How do you hold on to a patch of helix where oily side chains lie right beside charged and polar ones? That was the problem posed by this site on an HPt domain-containing protein from Polynucleobacter cosmopolitanus. Its leucines, isoleucine and methionines offered surface to bury, while an aspartate, an arginine, a histidine and serines shared the same face.

Here is the target: MQTKKLNLSATKNDDGLWDDDRVMSCCLLISKSSYQKIVVDFFEKNHRVDFLITALEDEKSSAILQECHALKGATSMIGLIGFNVLIESIEQSVNRNDFLNKKEMIENLKNILNRSKARFYKDNQSKE

And here is the starting minibinder, 64 residues long: QRYRRYEELFQRFFELLAERVSRARKNGTLTAEKLRRYREFFARIAAAESEEEYERAFRLLEQL

Folding the sequences together gives this model.
């Protein structure tokens, strides 16, 4: 067992999906396995994104903003930065009462979630 | 279960801890002992059941 110098190189070309520094800090703070469980629970047991999509379809501004606020907290904590940026963009459109692109918002939301999930599971394939 | 009575306070505290870990790591001051102490602070907020316990944890963290 060598020195514990962590020899991690941050990836700079991951499309802005994950904040690698926050991910590493979380893993150091609460262990990799605990962090992974939190992220898996977010992707597999989270109903809040579904609630957001329904609220967007119904153009219910108050519900949309409530779900965005909750999602920003959770995603900021785990370093899901690409998703968080999209949530902020949705909040801005809703605050302008602009639903013209709601179908695009929903599609982008599903797309970035799927891409973030795929990257996460690819990076963490050995432990299940 | 995963229920958090004070979800927003927990998230804020957790982010502050993560920032402290990041800063110490980048400064080269993150030792195994310091990391153990940060994990102990995490355990404290994970067990907290009142706003006062969270507030005390915030004050103690500020001294680190």
């Amino acid at each position: 067992m060598q020195t514990k110098k962590l020899n991690l190189s941050a990836t700079k070309n991951d499309d802005g999906l994950w904040d690698d520094d926050r991910v590493m800090s979380c893993c150091l703070l609460i262990s990799k396995s605990s962090y992974q469980k939190i992220v898996v629970d977010f992707f597999e047991k989270n109903h809040r994104v579904d609630f957001l999509i329904t609220a967007l379809e119904d153009e219910k501004s108050s519900a949309i903003l409530q779900e965005c606020h909750a999602l920003k907290g959770a995603t900021s904590m785990i370093g899901l930065i690409g998703f968080n940026v999209l949530i902020e963009s949705i909040e801005q459109s809703v605050n302008r009462n602009d639903f013209l692109n709601k179908k695009e918002m929903i599609e982008n939301l599903k797309n970035i979630l799927n891409r973030s999930k795929a990257r996460f599971y690819k990076d963490n394939q050995s432990k299940e | 279960q995963r229920y958090r009575r004070y979800e927003e306070l927990f998230q804020r505290f957790f982010e502050l801890l993560a920032e402290r870990v990041s800063r110490a790591r980048k400064n080269g001051t993150l030792t195994a002992e310091k990391l153990r102490r940060y994990r102990e602070f995490f355990a404290r907020i994970a067990a907290a059941e009142s706003e006062e316990e969270y507030e005390r944890a915030f004050r103690l963290l500020e001294q680190l």

The binder's first helix made most of the contacts, and its second touched target L28, L29 and I30. Nothing was tested at the bench; all structures and effects on binding were predicted by a model. A script chose the mutations, making each variant from the best design so far, which I'll call the working design.

The first variant combined F14Y and Y38I, and was expected to reduce affinity sharply. Binder F14, in the first helix, had nestled among target C26, L29, I30 and M77, whereas binder Y38, in the second, only grazed target L29. Afterwards the binder could not be placed reliably. A hydroxyl may have been unwelcome in that oily patch, but neither mutation was tried alone.

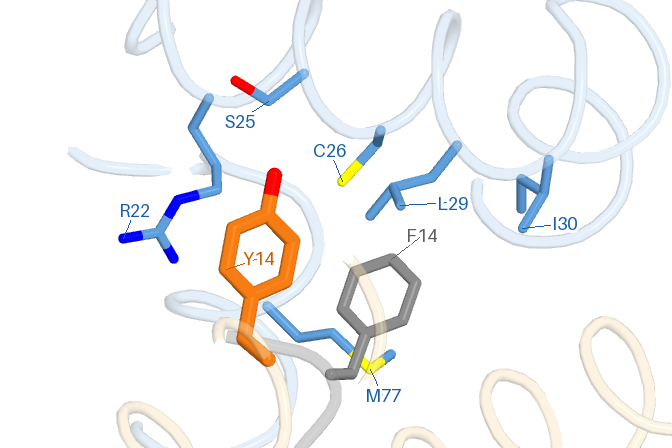
F14Y is shown near target C26, L29, I30 and M77, with the old side chain gray, the new one orange and target residues blue. In every panel, a dashed line is a polar contact in that particular model; the description keeps to bonds found in a majority of the models.

E19K, in the first helix, was expected to leave affinity about the same. Glutamate and lysine alike only brushed target R22, probably too lightly for the charge reversal to matter. The binder kept E19.

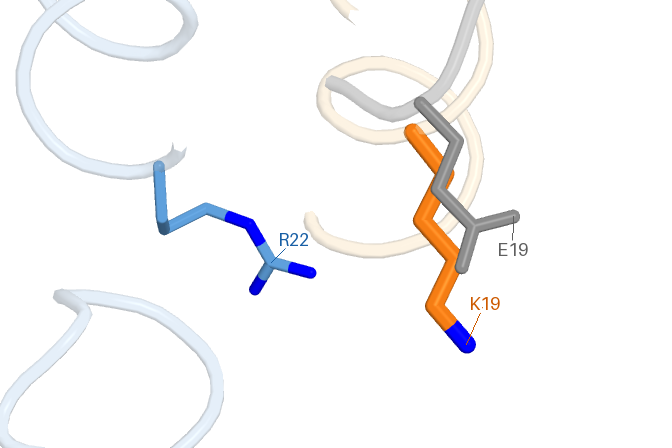
E19K is shown beside target R22.

Next came E15V with R39Y, a pair expected to hurt badly. Binder E15 had hydrogen-bonded to target S76, and binder R39, in the second helix, had rested against target L29. Valine could not have made that bond, but with no dependable structure for the variant, the blame could not be divided.

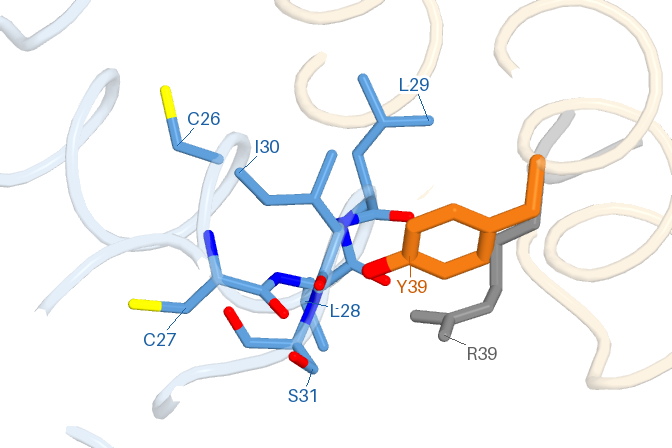
R39Y is laid onto the earlier design's pose, near target L28, L29 and I30.

For V21G, the expectation was a large loss of affinity. Binder V21 had reached from the first helix to target S25 and L28, and with glycine no convincing complex emerged. Glycine has no side chain to bury and also loosens helices, so either effect could have been responsible.

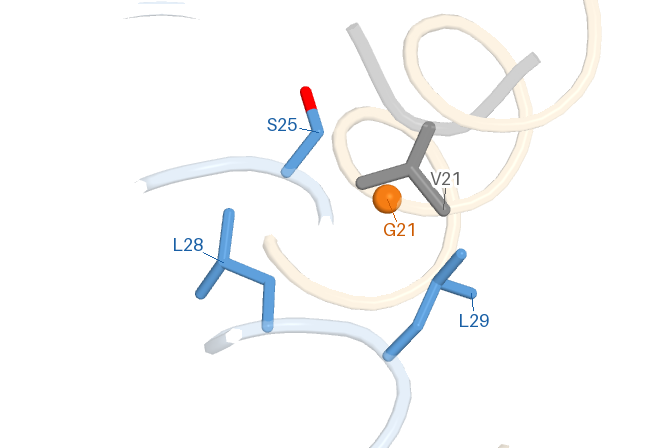
V21G is shown with target S25, L28 and L29.

Q11P was expected to hurt severely. Binder Q11 had lain against target G73 and M77; with proline, the binder's position became uncertain. Proline lacks the backbone hydrogen that holds helical turns together, so it plausibly distorted the first helix.

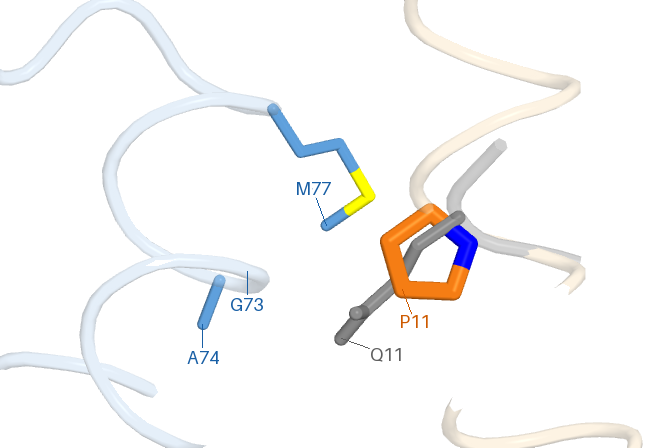
Q11P is shown opposite target G73, A74 and M77.

Pairing Q11P with R25M was expected to reduce affinity greatly, too. Methionine could not keep the salt bridge from binder R25 to target D21, and again no reliable arrangement appeared. But proline alone had already done comparable damage, so we learned little about R25. The starting sequence remained the working design.

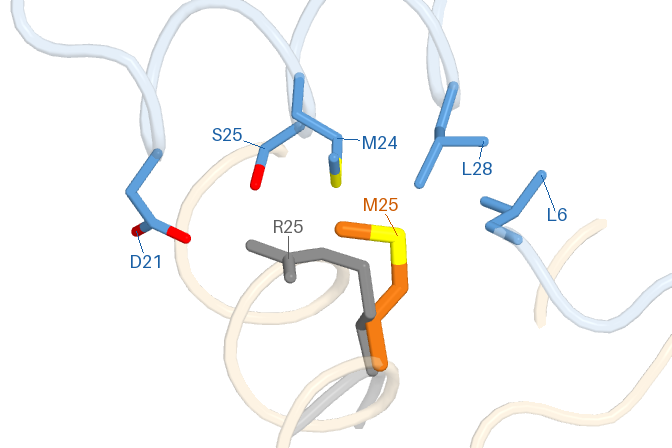
R25M is overlaid on the earlier design's pose, by target D21, M24, S25 and L28.

V21I and F42Y together were expected to enhance affinity. Binder I21 kept valine's contacts with target S25 and L28 and added L29. In the second helix, binder Y42 stayed against target I30 and also reached L29. Fuller burial of that leucine was a reasonable explanation, though neither mutation could claim the credit alone. Both went into the working design.

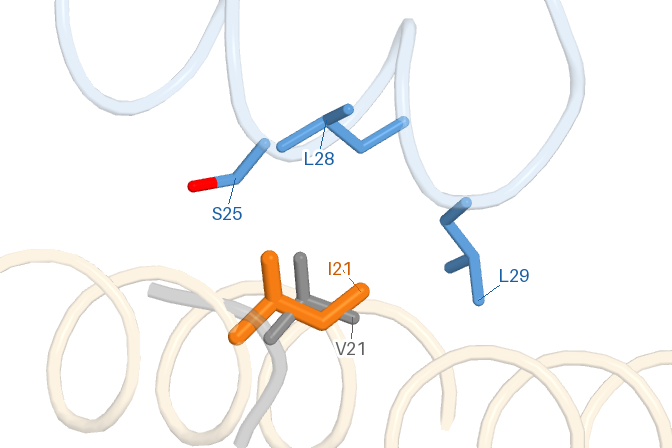
V21I is shown among target S25, L28 and L29.

With Y54F, no real change in affinity was expected. This position in the binder's third helix had no lasting contact with the target, with or without its hydroxyl, and the mutation was dropped.

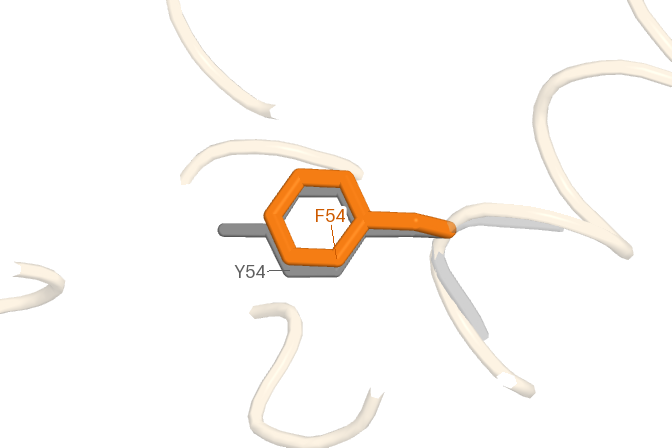
Y54F is shown with no target residue close enough to draw.

R25E was expected to reduce affinity steeply. Binder R25 had paired with target D21 and leaned on target M24, while the glutamate variant gave no trustworthy complex. The likely trouble was repulsion, since an acid would now have faced an acid.

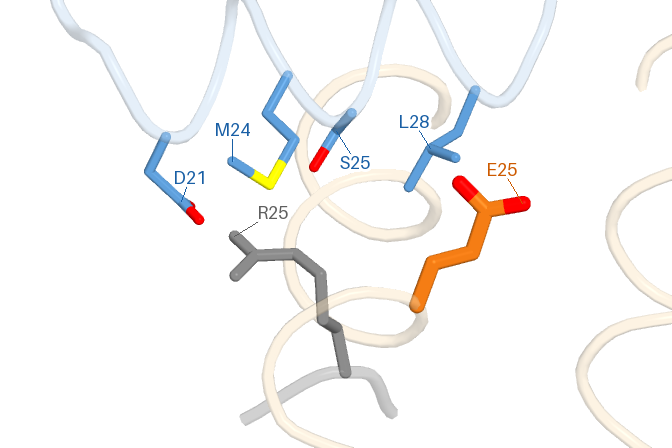
R25E is placed on the earlier design's pose, near target D21 and M24.

A32P was expected neither to help nor to hurt. Neither residue engaged the target steadily from this spot in the binder's second helix. Proline is often tolerated near the start of a helix, which may have applied here. Alanine stayed.

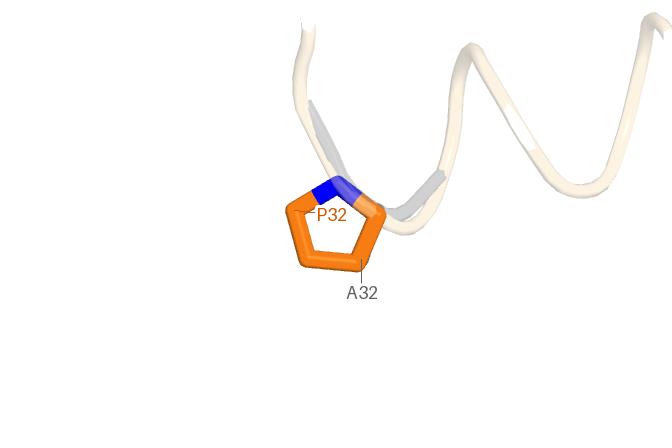
A32P is shown with the old binder laid onto the new pose and no target residue within drawing range.

Then K26D, in the first helix, was expected to hurt. Binder K26 had formed a salt bridge with target D21, and aspartate put a negative charge beside that same residue. Trading attraction for repulsion probably explained the loss, and lysine was retained.

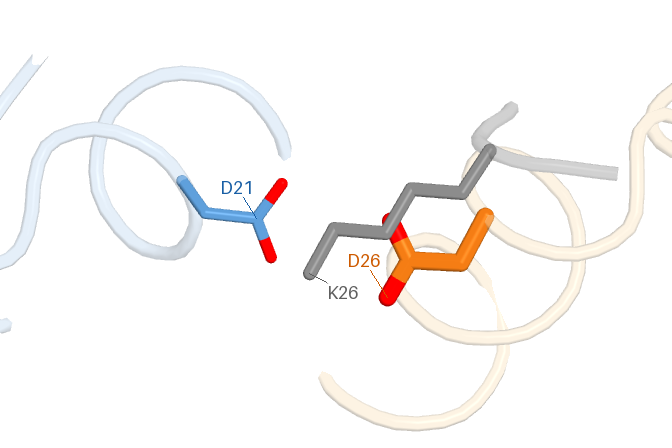
K26D is shown next to target D21.

A large reduction in affinity was expected from I21G with R25E. The pair removed the binder side chain covering target S25, L28 and L29, and reversed the charge facing target D21. No credible bound structure remained, consistent with what glycine and glutamate had each done separately.

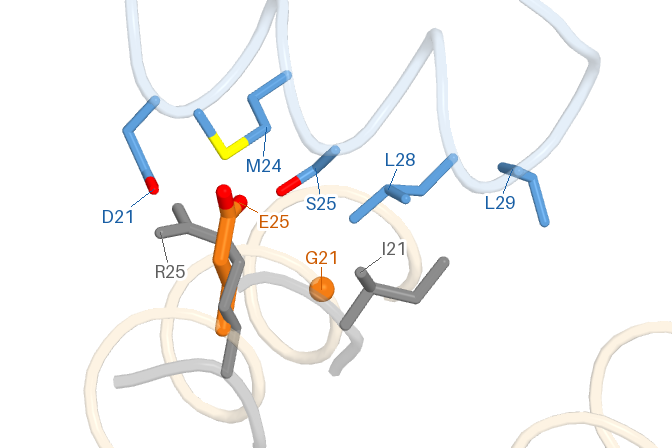
I21G and R25E are laid onto the earlier design's pose, with target D21, M24, S25, L28 and L29.

What about R25Q? Affinity was expected to hold roughly steady. Binder Q25 gave up the salt bridge to target D21 and the contact with target M24, settling against target L28 instead. Binder S22 also lost its hydrogen bond to target D21. So this salt bridge seemed dispensable, which suggested that glutamate's problem had been its negative charge. The working design kept R25.

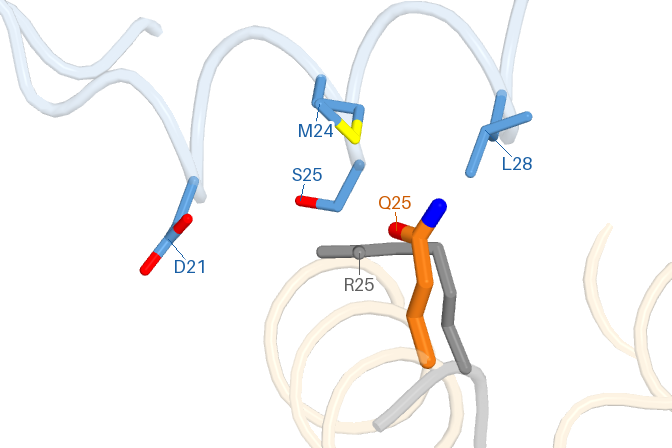
R25Q is shown with target D21, M24, S25 and L28.

The variant carrying Q11V and F14V was expected to reduce affinity. Binder Q11 touched only target G73 in the working design, and valine added target A74 and M77. A salt bridge also appeared between binder E7 and target R48. But binder V14 kept only target M77, losing C26, L29 and I30. The missing ring may have outweighed the gains, although V11 could have done harm of its own.

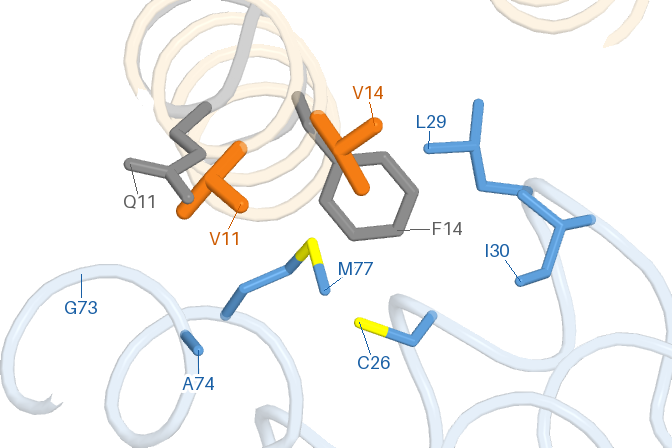
F14V and Q11V are shown with target C26, L29, I30, G73, A74 and M77.

I21A with S22R was expected to hurt a great deal. Binder I21 had covered target S25, L28 and L29, and binder S22 had hydrogen-bonded to target D21; the variant had no well-defined placement. Alanine may have been too small, arginine too bulky, or both.

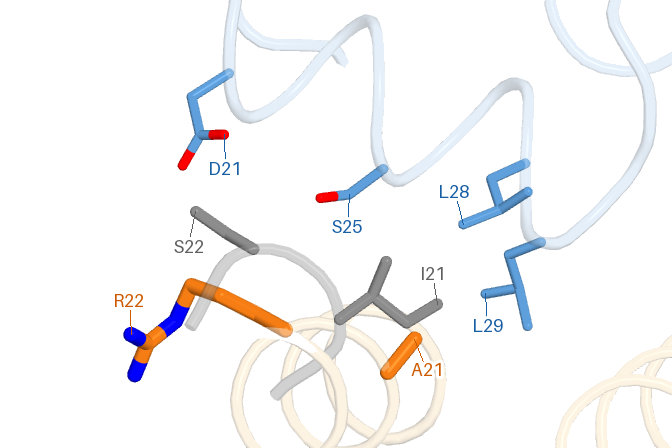
I21A and S22R are shown near target D21, S25, L28 and L29.

On its own, Q11F was expected to reduce affinity. Yet the ring touched target G73, A74 and M77, where glutamine had touched only G73. The contacts did not explain the result, and the binder kept Q11.

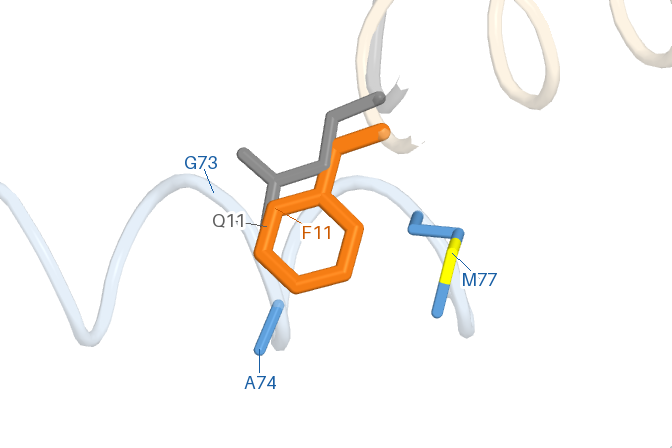
Q11F is shown facing target G73, A74 and M77.

L17V, in the first helix, was expected to help. Both leucine and valine lay against target L29, so that contact offered no clear reason. Perhaps the shorter side chain fitted more comfortably around a leucine that binder I21 and Y42 also touched. V17 joined the working design.

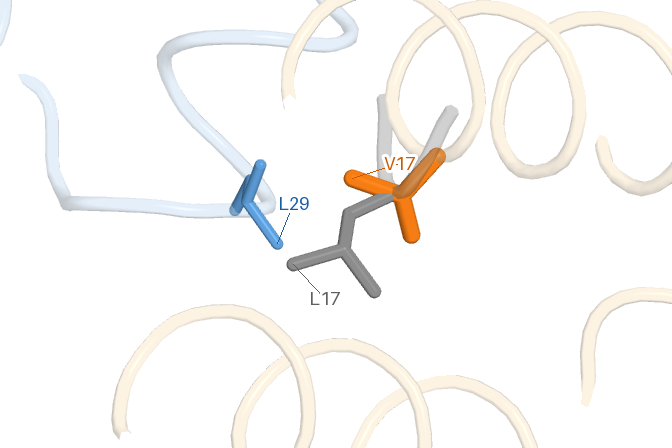
L17V is shown against target L29.

That made the best design overall, carrying L17V, V21I and F42Y. Its interface was modelled with confidence, and it was predicted to bind far better than the start.

Here is its sequence: QRYRRYEELFQRFFELVAERISRARKNGTLTAEKLRRYREFYARIAAAESEEEYERAFRLLEQL

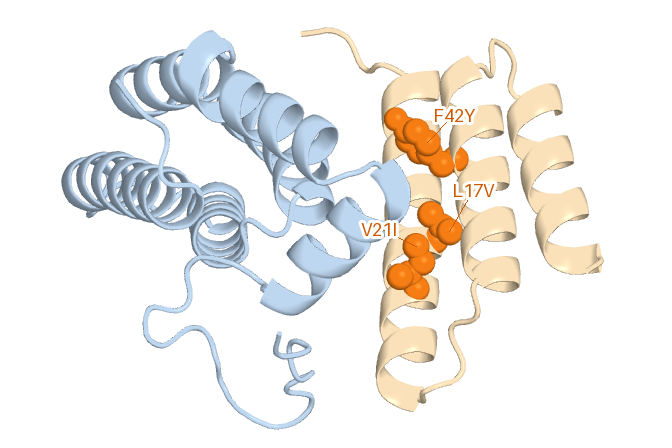
The whole final complex is shown with the target pale blue, the binder pale orange and side chains that differ from the start as orange spheres.

So what did this target want? The predictions favored close hydrophobic cover around target L29, from binder F14, V17, I21 and Y42, with binder L35 and R39 alongside. Position 17 did better with compact valine than with leucine, and position 21 suited a branched aliphatic side chain, with isoleucine's gain seen only together with Y42. Position 14 appeared to suit phenylalanine, though it was never changed alone.

Around that core, the favored design kept polar partners: binder E8 for target H69, binder E15 for target S76, and binder S22, R25 and K26 for target D21. Neutral glutamine was tolerated at binder position 25, and at position 11 glutamine beat a ring that touched more of the target. What the predictions argued against was proline at binder position 11, glycine at 21, probably small side chains at 14 and 21 more generally, and an acid at 25 or 26, facing target D21.